# Side-chain choices for a minibinder against a KTSC domain-containing protein

A phenylalanine near the end of the target chain, surrounded by side chains from a strand and a helix of the binder, marks this site. The target is a bacterial KTSC domain-containing protein, and the binder is 90 residues long. Nothing here has been assayed: structures and binding effects alike are model predictions.

Target sequence: MPYANYTSKEVESKGEAIYEQQIRDKVEPKDKGKFLVIDIETGEYEIDYDDLLATKRMLARFPNAVLYGLRIGFPSAYRLGGRFAVKQ

Starting binder: MKIIFKNRGGRIYVYAKNEKGNEAKVITEILPDGTVIFTLMYPTDMSEKTEEEIEKKFGKNVKKIAKKFLEFRKKVKKNPKIKEKIIEVN

In silico complex, binder last:
Amino acid sequence: MPYANYTSKEVESKGEAIYEQQIRDKVEPKDKGKFLVIDIETGEYEIDYDDLLATKRMLARFPNAVLYGLRIGFPSAYRLGGRFAVKQ
Amino acid sequence: MKIIFKNRGGRIYVYAKNEKGNEAKVITEILPDGTVIFTLMYPTDMSEKTEEEIEKKFGKNVKKIAKKFLEFRKKVKKNPKIKEKIIEVN
Repeated sequence: MPYANYTSKEVESKGEAIYEQQIRDKVEPKDKGKFLVIDIETGEYEIDYDDLLATKRMLARFPNAVLYGLRIGFPSAYRLGGRFAVKQ
Repeated sequence: MKIIFKNRGGRIYVYAKNEKGNEAKVITEILPDGTVIFTLMYPTDMSEKTEEEIEKKFGKNVKKIAKKFLEFRKKVKKNPKIKEKIIEVN
């Protein structure tokens, strides 16, 4: 579960802090409008115009990531919920 | 609850929308062995109660959703002009 050790508020607060302190100055000048996803446990991030691609790349690197997502330079944000695997 | 499949430029997007209009995005992945993985993504302003409702209904119906997703994907490959399919799950 992506939220096993965190409340929704904790994910939001940690993600916002990581973005503000470590990422914003690097990305806002050049990447406004792109989706950014942050693993709050490692501080690693991925950026893409496509929010699904950024998220897929992050989960490929860190399958157990606790993710906070936002549009760079815009107020909207997202968090990941349940993950379901369906064998065929 | 509605599960919405949209074809945008050959890529299939998936959404789960409850009766009140609250909507989650669904990240899809198909593994080499054929396993379908769904990961739900919620706006941070959605309440945890609404997240739990959507997640429970999605999980209860996940085999049907995967079957319909794969069917839609096959149809879009045969006819790329197919743009959308909506299914109802409870």

That phenylalanine is target F84. The binder's fourth strand pairs with the target backbone from R79 to V86, while its third strand lies against the target helix bearing D51, L52 and T55. Each variant is made from the baseline, the best design so far.

## M41W

Following M41W, the binder is predicted to bind far more strongly. On the fourth strand, methionine touches target F35, D51, Y78 and L80. Tryptophan leaves D51 but extends to target V37, L67, Y68, G69 and R79 and hydrogen-bonds to T55, apparently filling a largely hydrophobic pocket. W41 is carried forward.

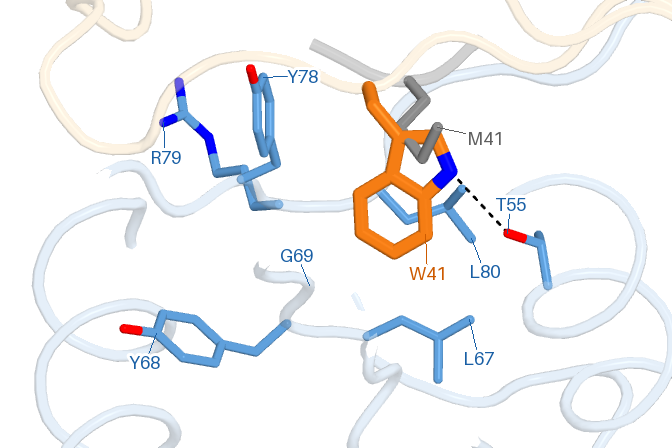
M41W, with the old side chain gray, the new one orange, and target residues including T55, L67 and Y78 blue. Dashes in these pictures mark polar contacts in a single prediction; a bond that most other predictions lack is treated as absent in the text.

## W41E

Per the model, binding after W41E drops far below the baseline. Glutamate retains target Y78 and L80 but vacates the rest of the pocket, and its charge probably repels nearby target D51.

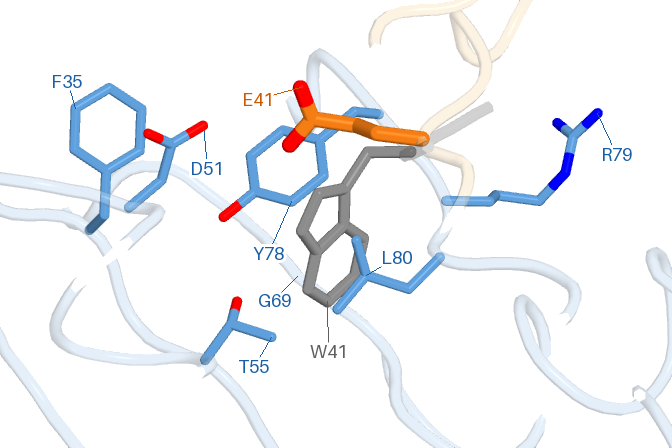
W41E beside target F35, D51, Y78 and L80.

## I27L/Y42F

Our model suggests that I27L/Y42F enhances recognition of the target. On the third strand, leucine keeps isoleucine's contacts with target D51 and L52 and adds T55. At binder position 42, losing the hydroxyl preserves the backbone bond to target R79 and contact with G81. Leucine's fit may explain the gain, but neither replacement is tested alone. Both enter the baseline.

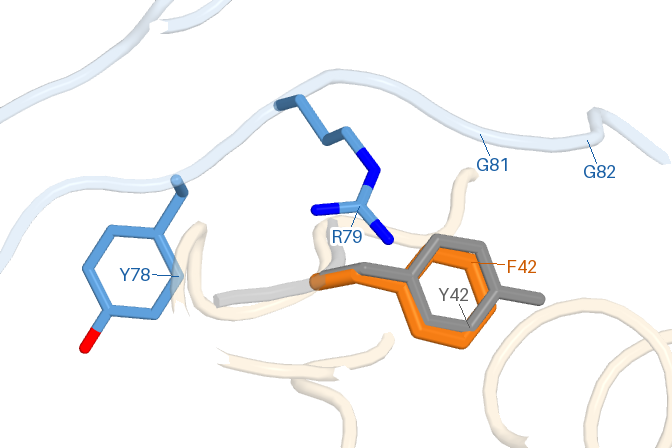
Y42F beside target Y78, R79, G81 and G82.

## E55V

Introducing E55V is expected to lower binding. From the binder's helix, glutamate rests against target G81 and hydrogen-bonds to the G82 backbone. Valine only grazes target G81 and F84, so the missing bond is a plausible cost. The baseline keeps E55.

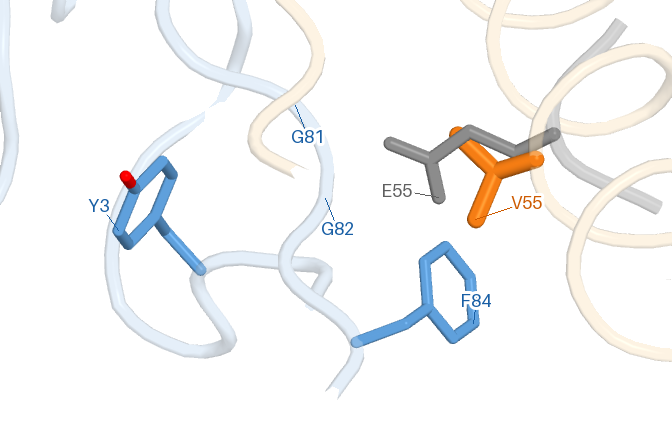
E55V near target Y3, G81, G82 and F84.

## T28V/W41M

With T28V/W41M, modelled binding is much weaker. Binder position 28 only brushes target L52 either way. Methionine retains target F35, Y78 and L80 but gives up the wider pocket and the T55 hydrogen bond, the likelier source of the loss.

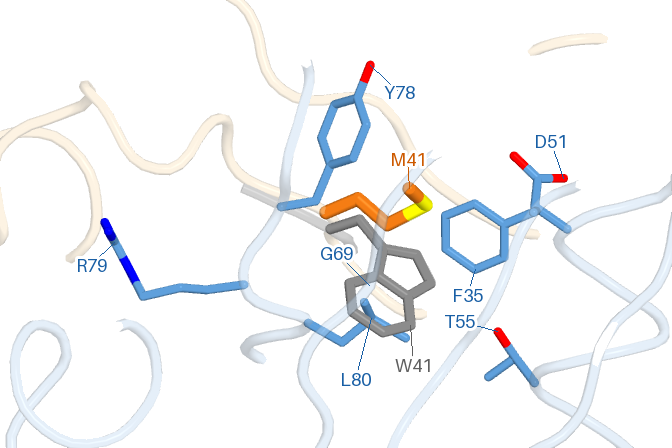
W41M among target F35, T55, Y78 and L80.

## L27I/W41I

Predicted binding falls steeply after L27I/W41I. Binder I27 loses target D51, and I41 reaches only target Y78 and L80. Salt bridges from binder R11 to target D51 and binder E29 to target K56 also disappear. Hydrophobicity without reach seems insufficient in the pocket.

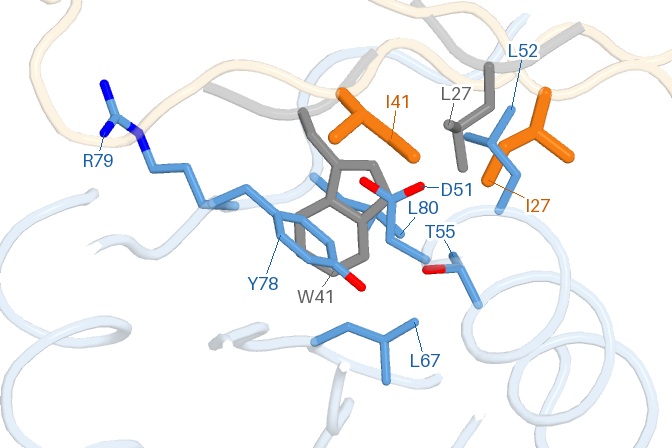
L27I/W41I with target D51, L52, T55, Y78 and L80.

## T35I/W41R

The model suggests that T35I/W41R severely hinders recognition. Binder position 35 still touches target A85 and K87. Arginine forms a salt bridge with target D51 but keeps only Y78 from the pocket, so charge pairing appears a poor substitute for the ring's packing.

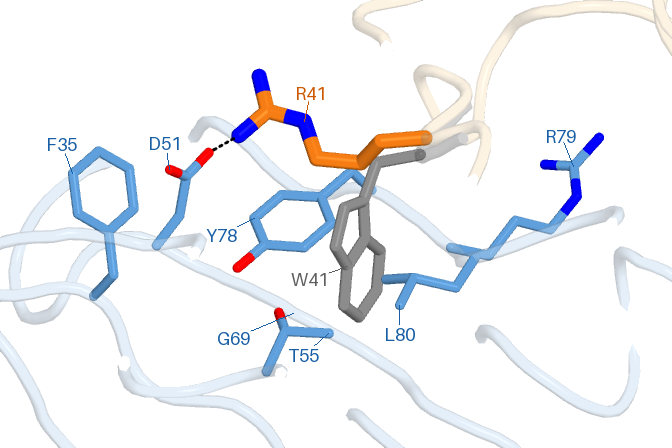
W41R beside target F35, D51 and Y78.

## E29W/T44H

E29W/T44H is expected to reduce binding. Binder W29 still lies against target L52 and K56 but cannot form glutamate's salt bridge to K56. In the binder's loop, H44 gains a hydrogen bond to target E12 while losing Y68, Y78 and the bond to R79. Either replacement could be responsible.

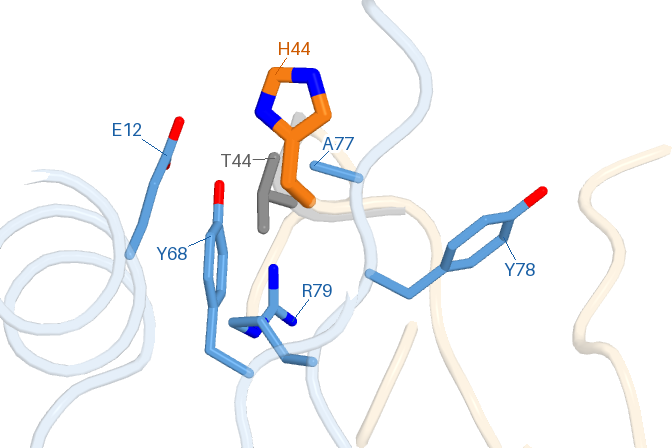
T44H among target E12, Y68, A77, Y78 and R79.

## L27Q/F42L

Following L27Q/F42L, predicted binding is far weaker. Glutamine hydrogen-bonds to target T55 and the D51 backbone, while binder W41 loses its own bond to T55, possibly through competition. Binder L42 shifts its packing from target G81 to R79, and the backbones of binder T44 and M46 lose their bonds to that arginine.

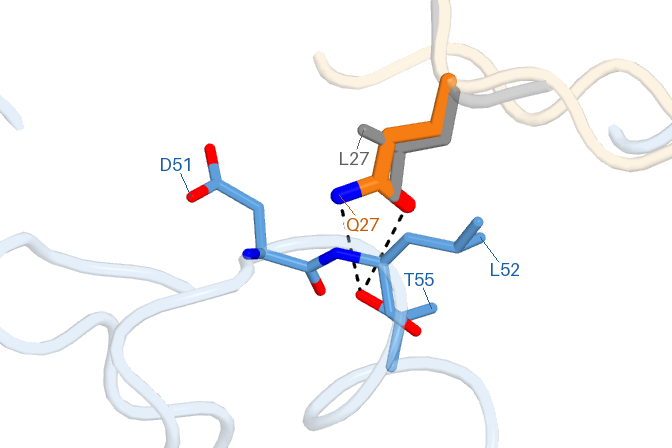
L27Q against target D51, L52 and T55.

## W41M/F42D

Per the model, W41M/F42D moves binding sharply downward. Methionine touches only target D51 and Y78. Aspartate keeps the backbone bond to target R79 but loses phenylalanine's contact with G81. The underfilled pocket probably matters, and aspartate's share is unresolved.

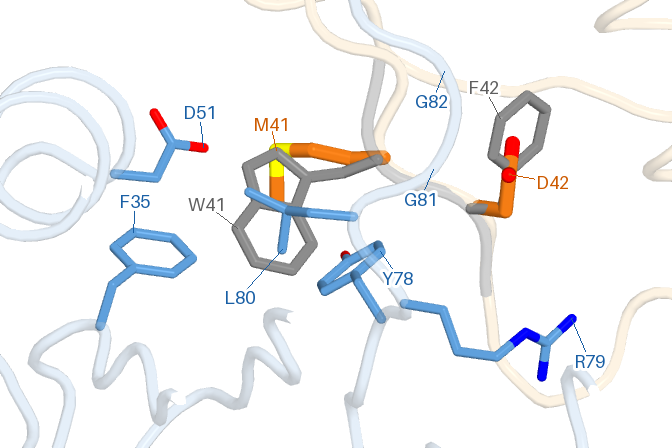
W41M/F42D with target D51, Y78, R79 and G81.

## V36T/T44Y

Our model suggests that V36T/T44Y hinders recognition. Binder position 36 keeps its backbone pairing with target V86. Tyrosine at 44, like histidine, loses target Y68 and Y78, hinting that a ring fits poorly where threonine sits.

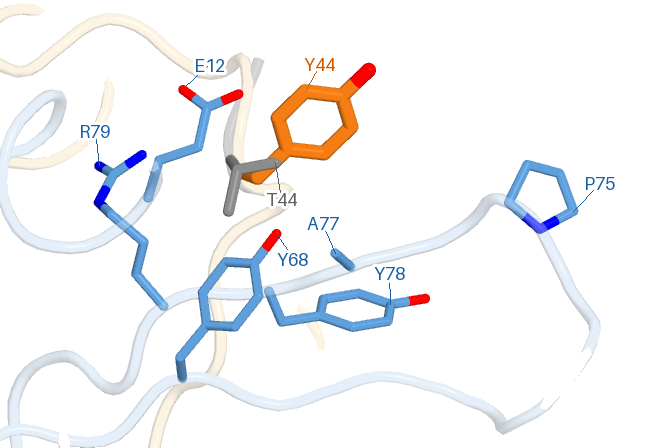
T44Y near target E12, Y68, A77 and Y78.

## T35E/V36L

Introducing T35E/V36L is predicted to leave binding about intact. Binder E35 loses target A85 but still touches K87, and binder L36 keeps the bond to target V86, which needs only backbone atoms. Neither replacement is retained.

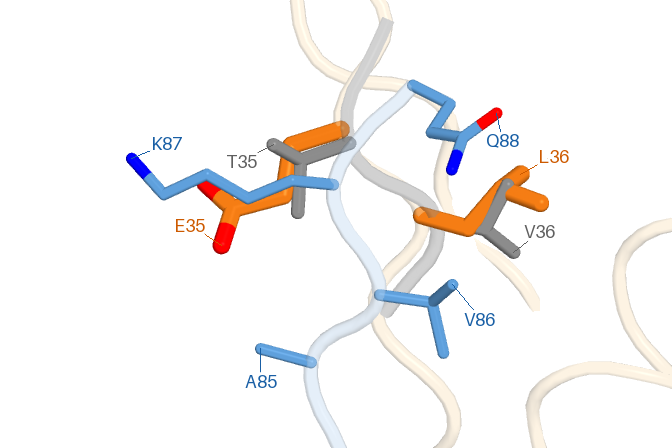
T35E/V36L alongside target A85, V86, K87 and Q88.

## F38W/L40N

After F38W/L40N, computed binding is much weaker. Both positions keep their backbone bonds, but binder W38 loses contact with target V86 and binder N40 with target F84. Strand pairing seems to need nonpolar packing beside it, though the two effects cannot be separated.

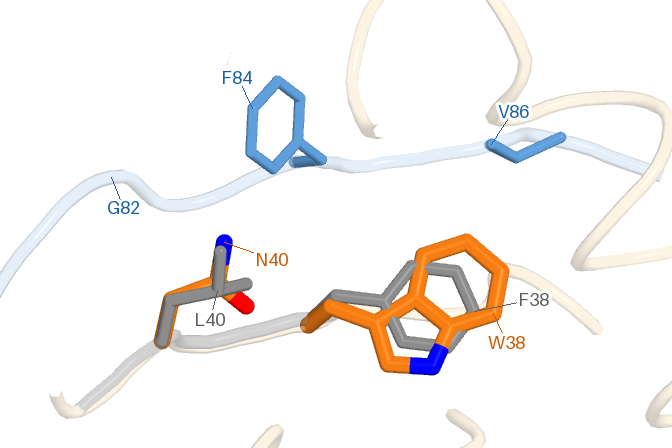
F38W/L40N beside target G82, F84 and V86.

## K68E

Modelled binding moves neither clearly up nor down after K68E. This position on the binder's helix has no lasting target contact with either charge, which probably explains the tolerance. The baseline keeps K68.

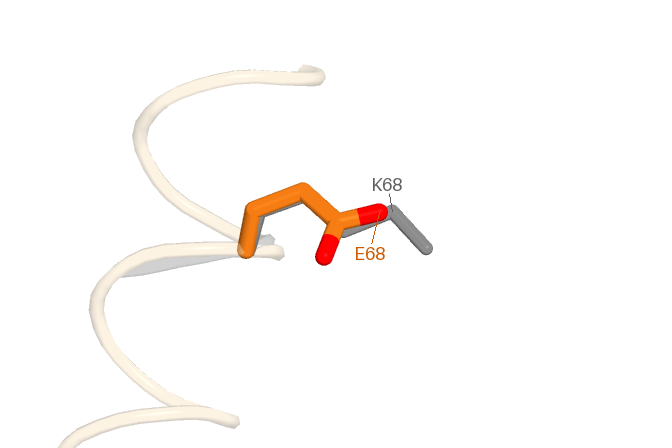
K68E, with no target residue close enough to draw.

## T39Y/E55V

The model suggests that T39Y/E55V improves recognition. Threonine at binder position 39 touches only target R83, whereas tyrosine also spans to L52, T55 and L59 on the target helix. Binder V55 trades the contacts with target G81 and G82 for F84. Since E55V alone lowers predicted binding from this same baseline, tyrosine likely supplies the gain. Both replacements are carried forward.

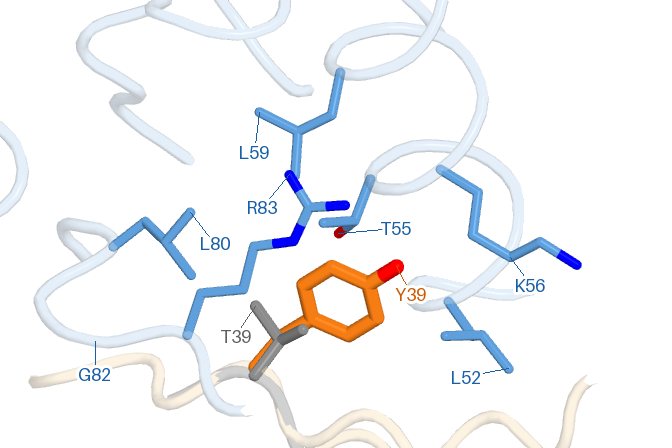
T39Y among target L52, T55, L59 and R83.

## F38Y/L40V

F38Y/L40V is expected to leave binding essentially unchanged, and is not adopted. Both positions keep their backbone bonds and their contact with target F84. Valine, unlike asparagine, appears to preserve the nonpolar surface there.

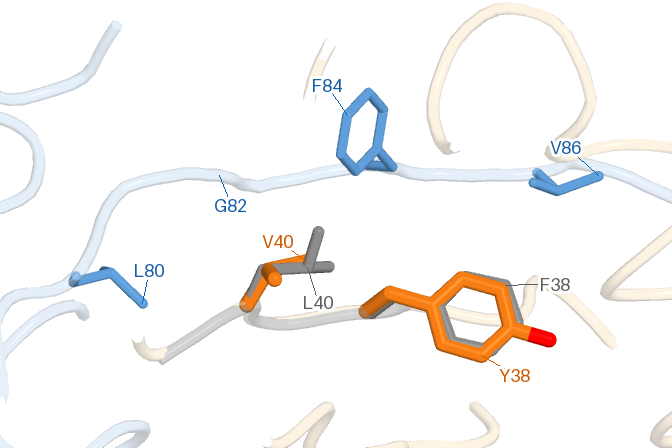
F38Y/L40V near target L80, G82, F84 and V86.

## T44I

Following T44I, the binder is predicted to bind about as strongly as before. Isoleucine loses the side-chain hydrogen bond to the target A77 backbone but keeps E12, Y68, A77 and Y78 and adds packing against R79. A compact, branched shape may matter more than the hydroxyl. Binder T44 stays.

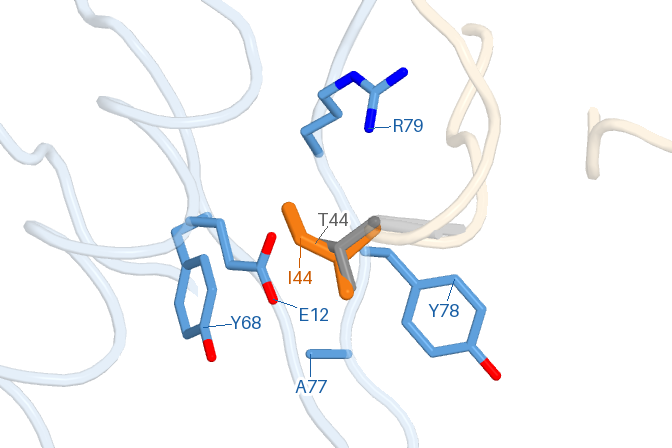
T44I among target E12, Y68, A77, Y78 and R79.

## I37K/L40F

Per the model, binding after I37K/L40F stays roughly level. Lysine still touches target A85, and phenylalanine adds target G81 to leucine's packing on G82 and F84. Binder Y39 and W41 lose packing against target T55, perhaps offsetting that addition. The baseline stands.

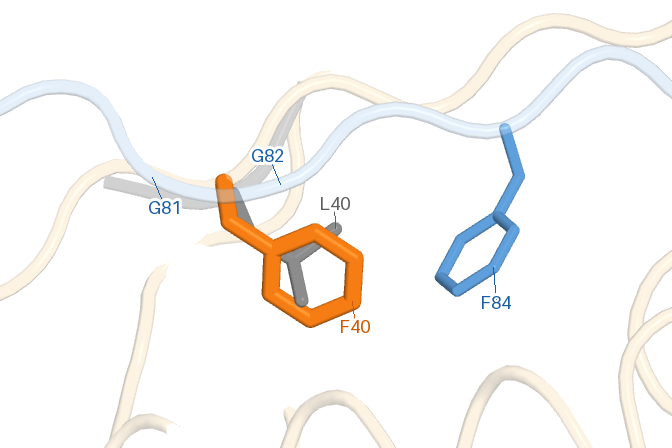
L40F beside target G81, G82 and F84.

## K25E/P43Y

Our model suggests that K25E/P43Y has little effect on recognition. Binder K25 pairs with target D51 but sits near the positive R71; glutamate removes both interactions and places a like charge near D51. Binder Y43 keeps target Y78 and adds S76, but loses the backbone bond to R79. These contacts do not clearly explain the even outcome, and neither replacement is kept.

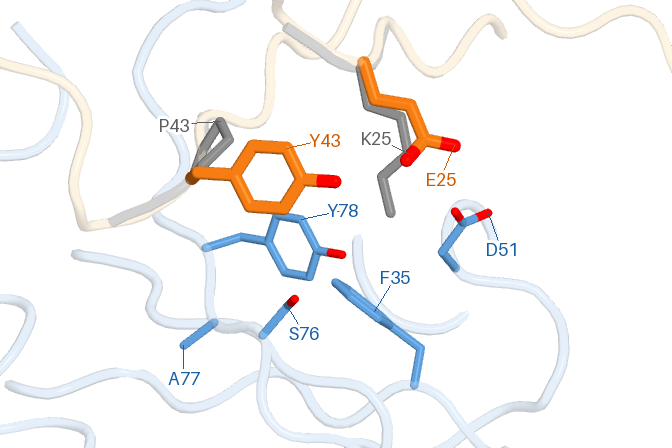
K25E/P43Y with target D51, S76 and Y78.

## I27L/T39Y/M41W/Y42F/E55V and the target's preferences

The best design overall carries I27L/T39Y/M41W/Y42F/E55V. It is predicted to bind far better than the starting binder, with a confidently modelled interface.

Final binder: MKIIFKNRGGRIYVYAKNEKGNEAKVLTEILPDGTVIFYLWFPTDMSEKTEEEIVKKFGKNVKKIAKKFLEFRKKVKKNPKIKEKIIEVN

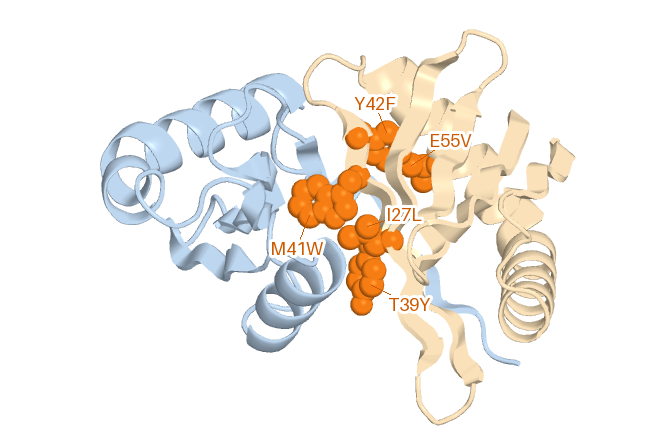
The whole final complex, with the target pale blue, the binder pale orange, and side chains that differ from the start as orange spheres.

The predictions favor a binder strand paired along target R79 to V86, with tryptophan at binder position 41 filling the pocket around target F35, L67, Y78 and L80. They also favor tyrosine at binder position 39, reaching the target helix, and the combination of binder L27 and F42. Beside target F84, binder position 38 accepts phenylalanine or tyrosine, and 40 accepts leucine, valine or phenylalanine. Binder position 44 suits threonine or isoleucine, while 25, 35, 36, 37, 43 and 68 show room for change.

Above all, the predictions argue against replacing binder W41, since every variant that does so fares far worse. They also disfavor E55V on its own. On evidence from paired replacements only, they caution against polar side chains at binder positions 27, 40 and 42, tryptophan at 38, rings at 44, and giving up the salt bridge between binder E29 and target K56.